# Nanobody mutations at the interface with a DUF306 protein

The target was the DUF306 domain-containing protein from Vibrio breoganii.

Target sequence: MSDSQNLAGKWQVTHLNGEVIVAGGEIVRPSLLITERMEVSGNAGCNNFIGRAEYEAGSFRIPHMGMTMMFCAMPAMDVESTFAGAMKSWSVVSFENETLYLDGPNGQVVLERF

Starting nanobody, numbered sequentially rather than by an antibody scheme: QVQLVESGGGLVQAGGSLRLSCAASGRTSSIKAYGWFRQAPGKEREIVGAIMVGDGSTYYADSVRGRVTISRDYAQNTVYLQMNSLKPEDTAVYYCAARAMVDDEDEDTFWPTIYWGQGTQVTVSS

Predicted complex (target, then binder):
Amino acid sequence: MSDSQNLAGKWQVTHLNGEVIVAGGEIVRPSLLITERMEVSGNAGCNNFIGRAEYEAGSFRIPHMGMTMMFCAMPAMDVESTFAGAMKSWSVVSFENETLYLDGPNGQVVLERF
Amino acid sequence: QVQLVESGGGLVQAGGSLRLSCAASGRTSSIKAYGWFRQAPGKEREIVGAIMVGDGSTYYADSVRGRVTISRDYAQNTVYLQMNSLKPEDTAVYYCAARAMVDDEDEDTFWPTIYWGQGTQVTVSS
């Protein structure tokens, strides 16, 4: 029996590829709102985004993403590039307590509800 | 694919002015914003400013505000960085960047990307 699993909600990215994101200064933790209809929105580190996620066979991705297209400081743009790259590909969904793990070919994303 | 080529760098005296150019070629209709960045010796690359293609709005970093202007020649796909009142701390390699949306038909994805130029050296002597 799996834990009560619900992707819907407000998520904050705490780690990318095993490295903690320390928010502050030029660095912003990405955020992700997932609705029950799999509509997504949030901030990728530099730019805001909207899109619709796909969830199939225990895997998650955001194949199409509308995004503001501004430039930010390099640390924020690096976070955005890593987060966005991971979300484009199928990631296996798993939970440990309240922590969401997305593991895919373009990296691991660790998220907490907030 | 988009290619960006910077030009106009060189040696200039403190207090002087210099105009950099960035010529874009390739799939330029996909470009939504241009940015200027710089990297001084021993430092991280930092934003100087940006211009949005759609409405022409601009952004400038605090370190250069009031001293630089970004403009476009829409017909020639060229972006300019006008720098005035130059200081020795403005010495850096200056890079042009472009944000574009990329449609990947093979993966059925539509995502943003960033293209970078090769950079042009600006040296401000005292």
């Amino acid at each position: 029996m799996s834990d009560s699993q619900n992707l819907a909600g407000k998520w904050q990215v705490t780690h990318l590829n095993g490295e903690v994101i320390v928010a502050g200064g030029e660095i912003v933790r990405p955020s992700l709102l997932i609705t029950e209809r799999m509509e997504v929105s949030g901030n990728a580190g530099c730019n805001n985004f909207i899109g619709r996620a796909e969830y199939e066979a225990g895997s998650f991705r955001i194949p199409h993403m509308g995004m503001t297209m501004m430039f930010c400081a390099m640390p924020a743009m690096d976070v955005e590039s890593t987060f966005a790259g991971a979300m484009k590909s199928w990631s296996v969904v798993s939970f440990e307590n309240e922590t969401l793990y997305l593991d895919g070919p373009n990296g691991q994303v660790v998220l907490e509800r907030f | 694919q988009v290619q960006l080529v910077e030009s106009g760098g060189g040696l200039v005296q403190a207090g002087g002015s210099l105009r950099l150019s960035c010529a874009a070629s390739g799939r330029t209709s996909s470009i939504k914003a241009y940015g200027w960045f710089r990297q001084a010796p021993g430092k991280e690359r930092e934003i100087v400013g940006a211009i949005m293609v759609g409405d022409g709005s601009t952004y400038y970093a605090d370190s250069v505000r009031g001293r630089v202007t970004i403009s476009r020649d829409y017909a020639q796909n060229t972006v300019y960085l006008q720098m005035n009142s130059l200081k020795p701390e403005d010495t850096a390699v200056y890079y042009c960047a472009a944000r574009a949306m990329v449609d990947d038909e093979d993966e059925d994805t539509f995502w943003p990307t960033i293209y970078w130029g090769q950079g042009t050296q600006v040296t401000v002597s005292s």

All structures and outcomes here were computed predictions, with no experimental check.

## CDR3 along the target's P63 to F71 loop

The first mutant combined F110L and W111G in the binder's CDR3. F110 had lain against target H64 and formed backbone hydrogen bonds with P63 and M65. W111 had nestled among target I62, P63, M65, A84, M87 and K88, hydrogen bonding to the backbone of the first two. This variant was predicted to bind about as effectively as the starting sequence, which remained the parent. L110 kept the same contacts, while G111 only grazed target M65 and K88. The contacts did not explain why losing the tryptophan cost so little.

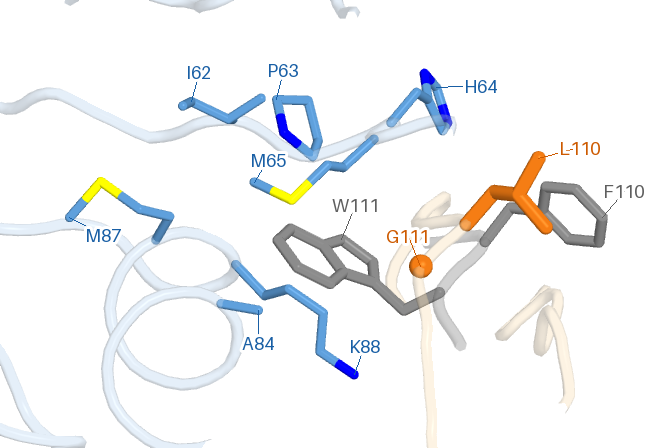
W111G and F110L near target P63, H64, M65 and K88, with old side chains in gray, new ones in orange and target residues in blue. Each close-up shows one of several predicted models, with close polar atoms joined by dashes; the discussion ignores those that don't recur across predictions.

Next came R99K, F110L and T113A. R99 had touched target M69, M70 and F71, with a hydrogen bond to the M70 backbone and a salt bridge to E80. F110 had rested on target H64, and T113 had no stable partner. With these mutations, the predicted affinity rose, and the mutant became the parent sequence. K99 and L110 preserved the old contacts, and A113 stayed off the target. Elsewhere, binder Y59 gained a hydrogen bond to the target F71 backbone, and binder I114 reached target M77. The loop may have settled more favorably, though no single mutation could be credited.

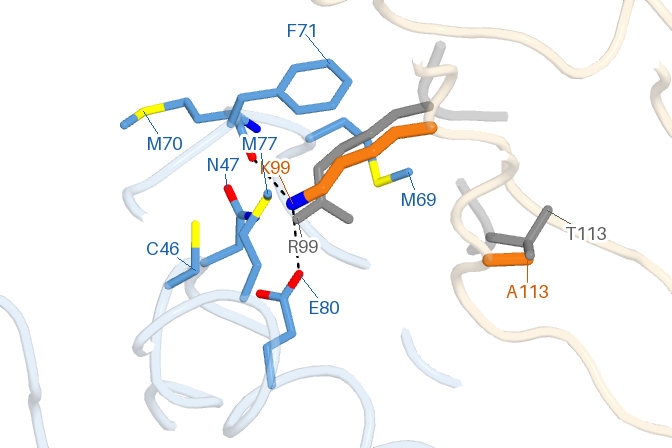
R99K and T113A with target M69, M70, F71, M77 and E80.

## CDR1, CDR2 and the neighboring CDR3 contacts

K32I in CDR1 was paired with Y59F in CDR2. K32 had leaned on target M69, and Y59 had made the bond to the F71 backbone. The variant was predicted to bind far less avidly than the parent sequence. I32 still met target M69, but F59, lacking a hydroxyl, had no lasting contact. Either the missing hydroxyl or the loss of lysine's charge could have contributed.

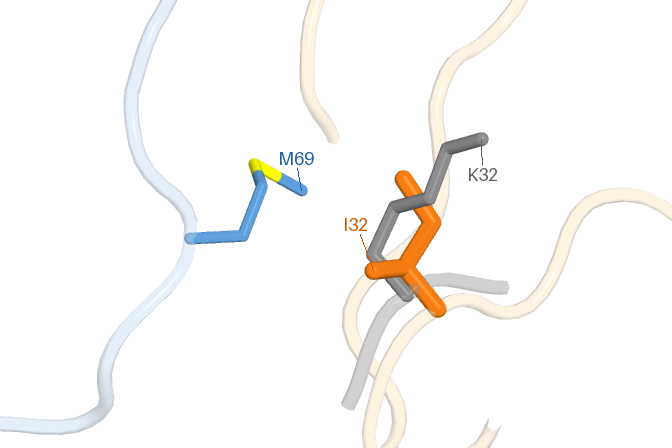
K32I beside target M69.

Y34Q, A50V and L110E altered all three CDRs. Y34 had brushed target F71, A50 had packed against it, and L110 had covered target H64. Honestly, the modelled mutant looked like a step backward. The new residues kept those contacts, but binder Y59 lost its hydrogen bond. The larger valine may have nudged target F71, or a charge may have suited position 110 less than leucine did.

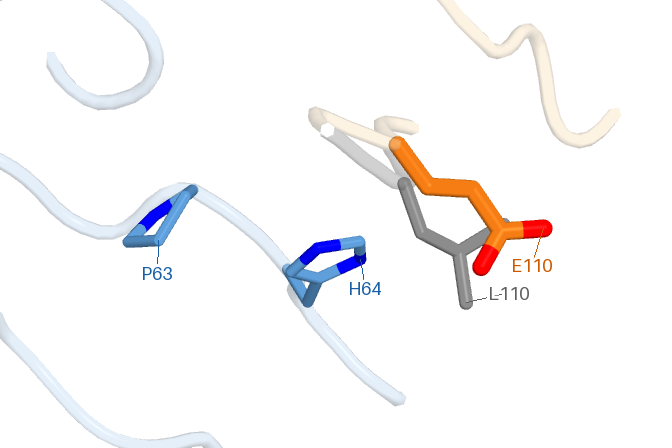
L110E beside target P63 and H64.

K32Y and W111F replaced residues that, in this parent, touched target M69 and K88, respectively. The variant was a much weaker binder in the prediction. Both new rings kept those partners, yet binder Y59 lost its hydrogen bond and binder K99 no longer packed against target M69 and M70. The harm therefore seemed indirect, and could have come from either mutation.

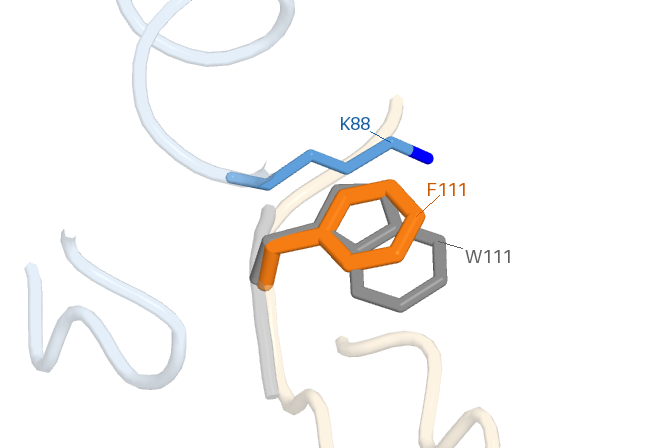
W111F beside target K88.

Y59L and L110Q changed the tyrosine bonded to target F71 and the leucine lying along target P63 to M65. With this pair, the computed affinity fell. L59 made no stable contact, and Q110 stayed against target H64 but lost the backbone bond to M65. Loosening two separate attachments plausibly accounted for the decline.

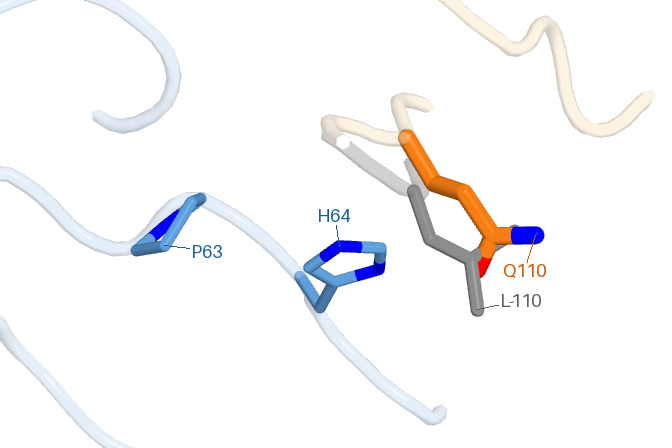
L110Q beside target P63 and H64.

Y34D and Y59I replaced two tyrosines near target F71, the first skimming it and the second bonding to its backbone. This variant was expected to bind less avidly than the parent sequence. Both new residues only grazed F71. Isoleucine could not supply the hydrogen bond, and aspartate may have supported CDR1 less well than an aromatic ring.

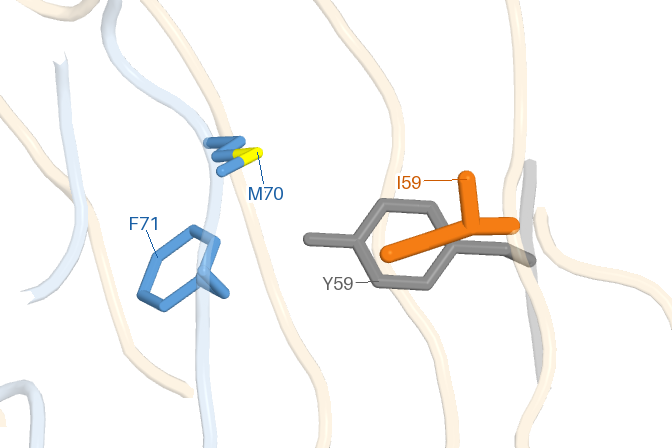
Y59I near target M70 and F71.

## CDR3 flanks and the pocket around target F71

D103Y and I114L both lay in CDR3. D103 had no regular partner, while I114 had packed against target F71 and M77. The mutant looked like an improvement in the prediction and became the parent sequence. Y103 lightly touched target H64, and L114 kept F71 but let go of M77. These small changes did not explain the gain, although removing a charge from the very acidic loop might have helped.

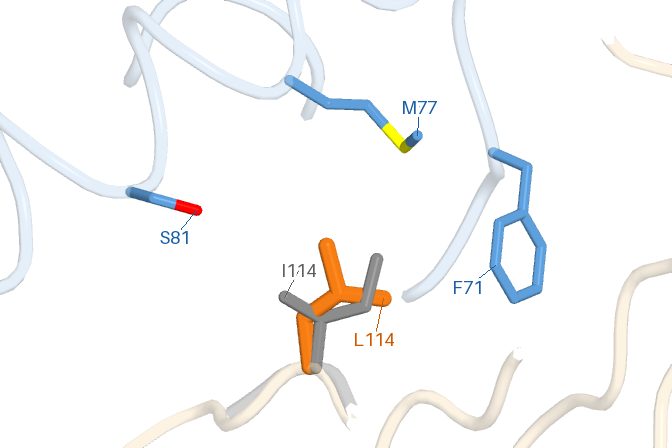
I114L with target F71, M77 and S81.

Y34W, D108S and T109S followed. Y34 had skimmed target F71, D108 had hydrogen bonded to target H64 through both backbone and side chain, and T109 had rested on target P63. The variant was modelled as a weaker binder than the new parent. W34 and S109 kept similar contacts, but S108 lost both bonds, and binder Y59 lost its own. A new salt bridge from binder D104 to target K88 apparently did not compensate.

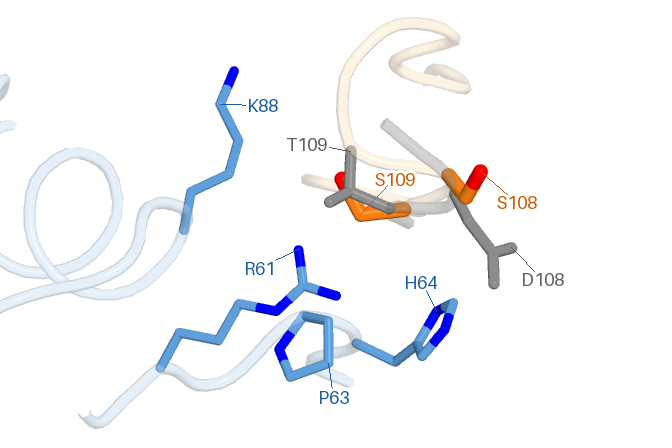
T109S and D108S with target R61, P63, H64 and K88.

Y34F, G35S and A97F clustered around target F71, which A97 had packed against and the other two had just reached. With these mutations, the predicted affinity fell sharply. No reliable binding arrangement emerged, so new contacts could not be assigned. Larger side chains at 35 and 97 may have filled the space that the target's ring needed.

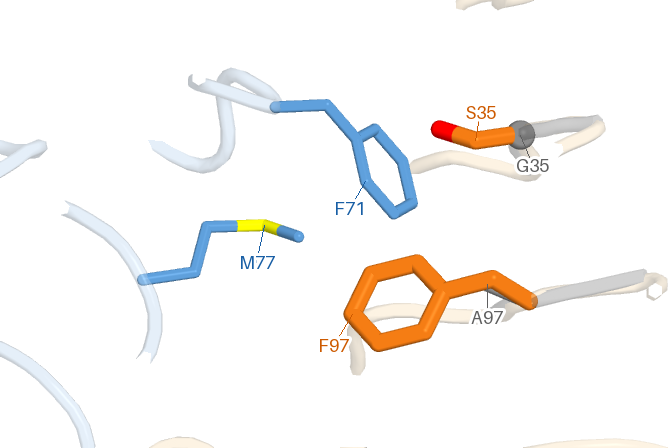
A97F and G35S, overlaid on the parent's pose, with target F71 and M77.

Y34F was then combined with Y103I, at positions with only glancing contacts to target F71 and H64, respectively. The variant was expected to bind about as well as the parent sequence, which was retained. F34 still brushed F71, and I103 had no consistent partner. Neither the hydroxyl at 34 nor the ring at 103 appeared essential.

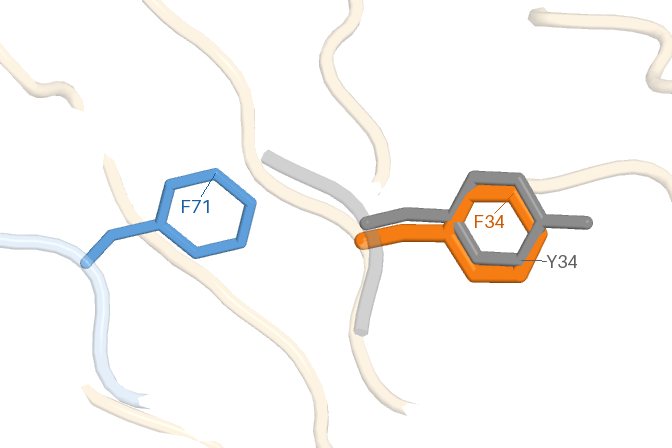
Y34F beside target F71.

## Polar contacts at target E80 and H64

Another mutant carried Y59F, K99L and T109L. Y59 had touched target F71 and bonded to its backbone, and T109 had sat on target P63. K99 had contacted target M69 and F71 while holding the M70 backbone and E80. In the model, this looked like a large step backward, and the binder could not be placed with confidence. Leucine could make neither of lysine's polar interactions, a plausible cause, though the other mutations might also have mattered.

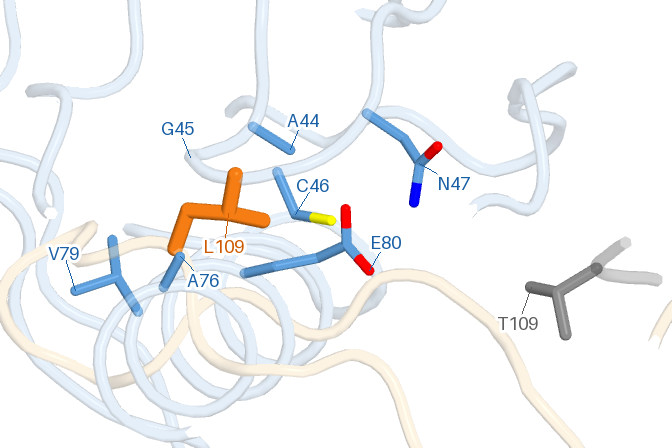
T109L, overlaid on the parent's pose, with target C46, N47, A76, V79 and E80.

D108E, L110A and L114Y changed two binder residues that held target H64 and one that packed against target F71. The variant was predicted to be a far weaker binder. E108 kept only its backbone bond to H64, and A110 lost the bond to target M65. Y114 left F71 for target M77 and hydrogen bonded to E80, while binder Y59 and K99 lost their bonds to the target backbone. One new bond seemed a poor exchange for so much disruption.

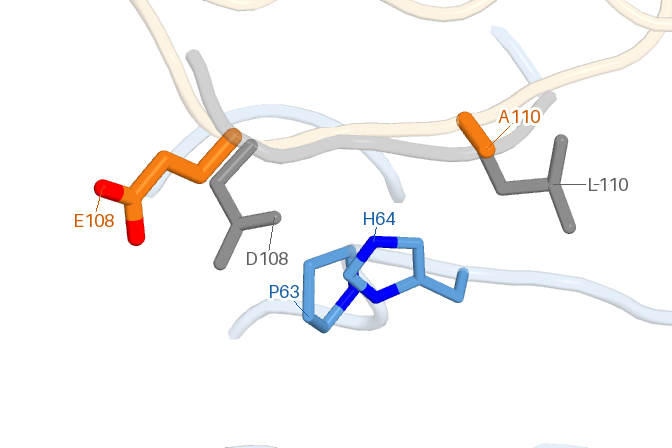
L110A and D108E beside target P63 and H64.

K99S and Y103L replaced the lysine linking target M70 and E80 and the tyrosine that grazed target H64. With them, the computed affinity dropped steeply. Neither new residue held the target, and the binder shifted, breaking the packing of its F37 against target M77 and hydrogen bonds from its Y59 and D108. As with K99L, this suggested that position 99 needed a long, positive side chain, although neither mutation was tested alone.

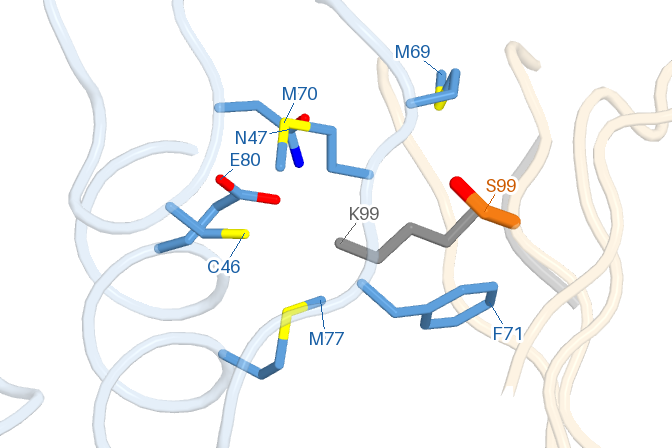
K99S with target M69, M70, F71 and E80.

G35E came with L110F, which restored the starting residue opposite target H64. G35 had lain just within reach of target F71. The variant was predicted to bind much less avidly than the parent sequence, and no dependable complex was obtained. Since F110 had fitted the starting interface, suspicion fell on placing a bulky, charged glutamate beside the target's hydrophobic ring.

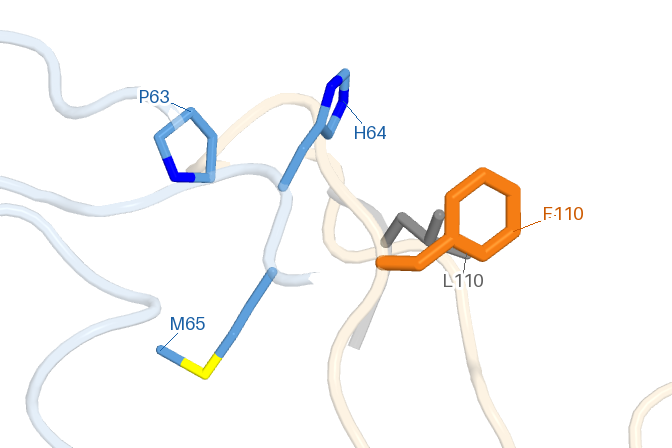
L110F, overlaid on the parent's pose, with target P63, H64 and M65.

A97I, D108H and L110W enlarged the alanine against target F71 and both residues gripping target H64. Frankly, the modelled mutant looked like a major setback. I97 still touched F71, but binder W116 lost target M77. H108 lacked the side-chain bond to H64, and W110 traded its backbone bond with target M65 for one with H64. The added bulk may have disturbed both patches.

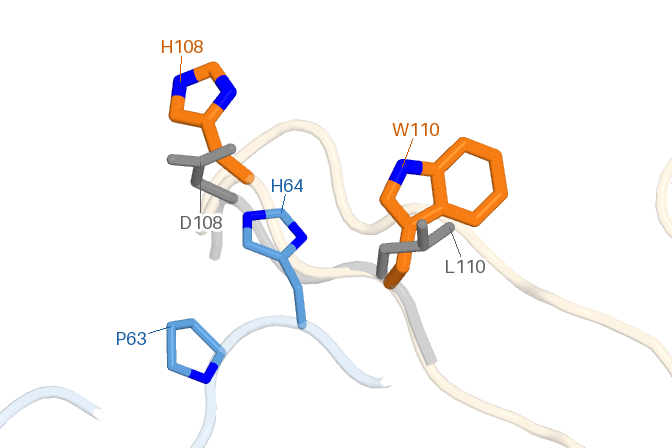
L110W and D108H beside target P63 and H64.

## The rim around target M69 and F71

Y59V, A100F and L110S were made together. Y59 had held target F71, A100 had skimmed target M69, and L110 had packed against target H64. This variant was computed to be a weaker binder than the parent sequence. V59 fell out of contact, and F100 still only skimmed M69. S110 kept the backbone pairing and replaced packing against H64 with hydrogen bonds, which perhaps could not offset the contacts lost at 59 and 110.

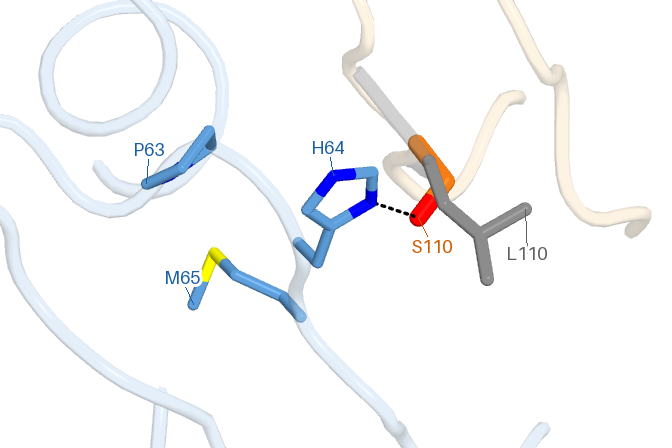
L110S beside target P63, H64 and M65.

A33S and Y34F changed neighbors in CDR1. A33 had packed against target F71, and Y34 had touched it lightly. With these mutations, the predicted affinity rose, and both were kept. S33 retained F71, added packing against target M69 and hydrogen bonded to the M69 backbone. F34 remained peripheral, and binder Y59 lost its hydrogen bond, which was evidently dispensable here. Serine's small hydroxyl offered a plausible explanation, since Y34F had brought no gain alongside Y103I, but A33S was never isolated.

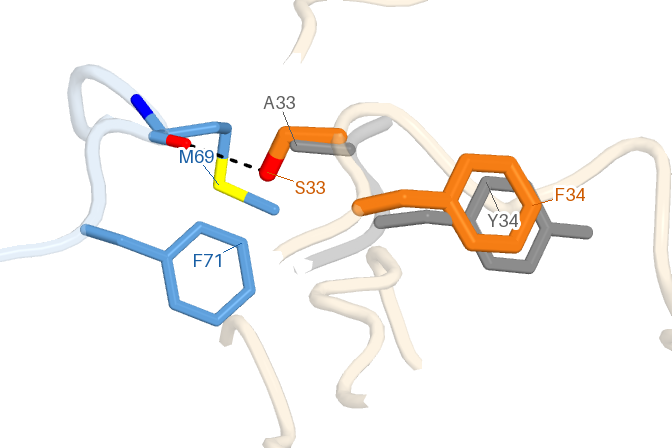
A33S and Y34F with target M69 and F71.

## The whole interface

That mutant was the best design overall, carrying A33S, Y34F, R99K, D103Y, F110L, T113A and I114L. It was predicted to bind far better than the starting nanobody, with a confidently modelled interface.

Final sequence: QVQLVESGGGLVQAGGSLRLSCAASGRTSSIKSFGWFRQAPGKEREIVGAIMVGDGSTYYADSVRGRVTISRDYAQNTVYLQMNSLKPEDTAVYYCAAKAMVYDEDEDTLWPALYWGQGTQVTVSS

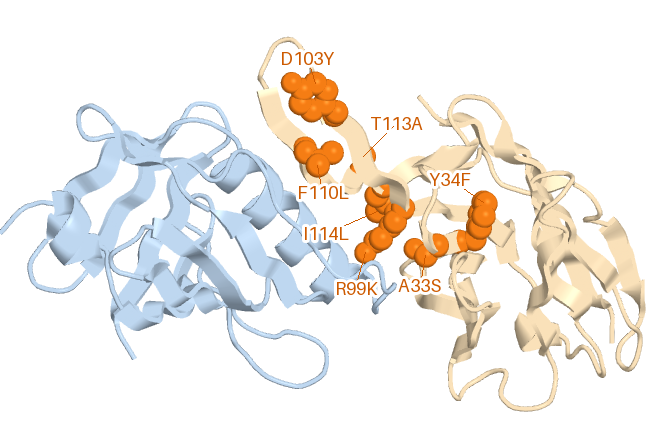
The final complex, with the target in pale blue, the binder in pale orange and side chains that differ from the start as orange spheres.

The predictions favored a hydrophobic cradle for target F71, built from binder F37, I47, A50, A97 and L114, with F37, R45 and W116 also covering target M74. Binder K32, M52, M101 and P112 surrounded target M69, and a small hydrogen bond donor at 33 reached its backbone. Position 99 appeared to need a long, positive side chain, lysine in the best design, to join the target's M70 backbone and E80.

Along target P63 to M65, the favored arrangement was backbone pairing with CDR3, with aspartate at 108 and leucine at 110 against H64. Binder W111 filled the adjoining patch, although glycine was tolerated there alongside F110L. Tyrosine was the safest choice at 59, since every mutant replacing it fared worse, even though the best design lacked its hydrogen bond.

The predictions argued against enlarging binder positions 35, 50 or 97, removing the positive charge at 32 or 99, and replacing D108. Each warning came from mutants with several changes and so remained an inference.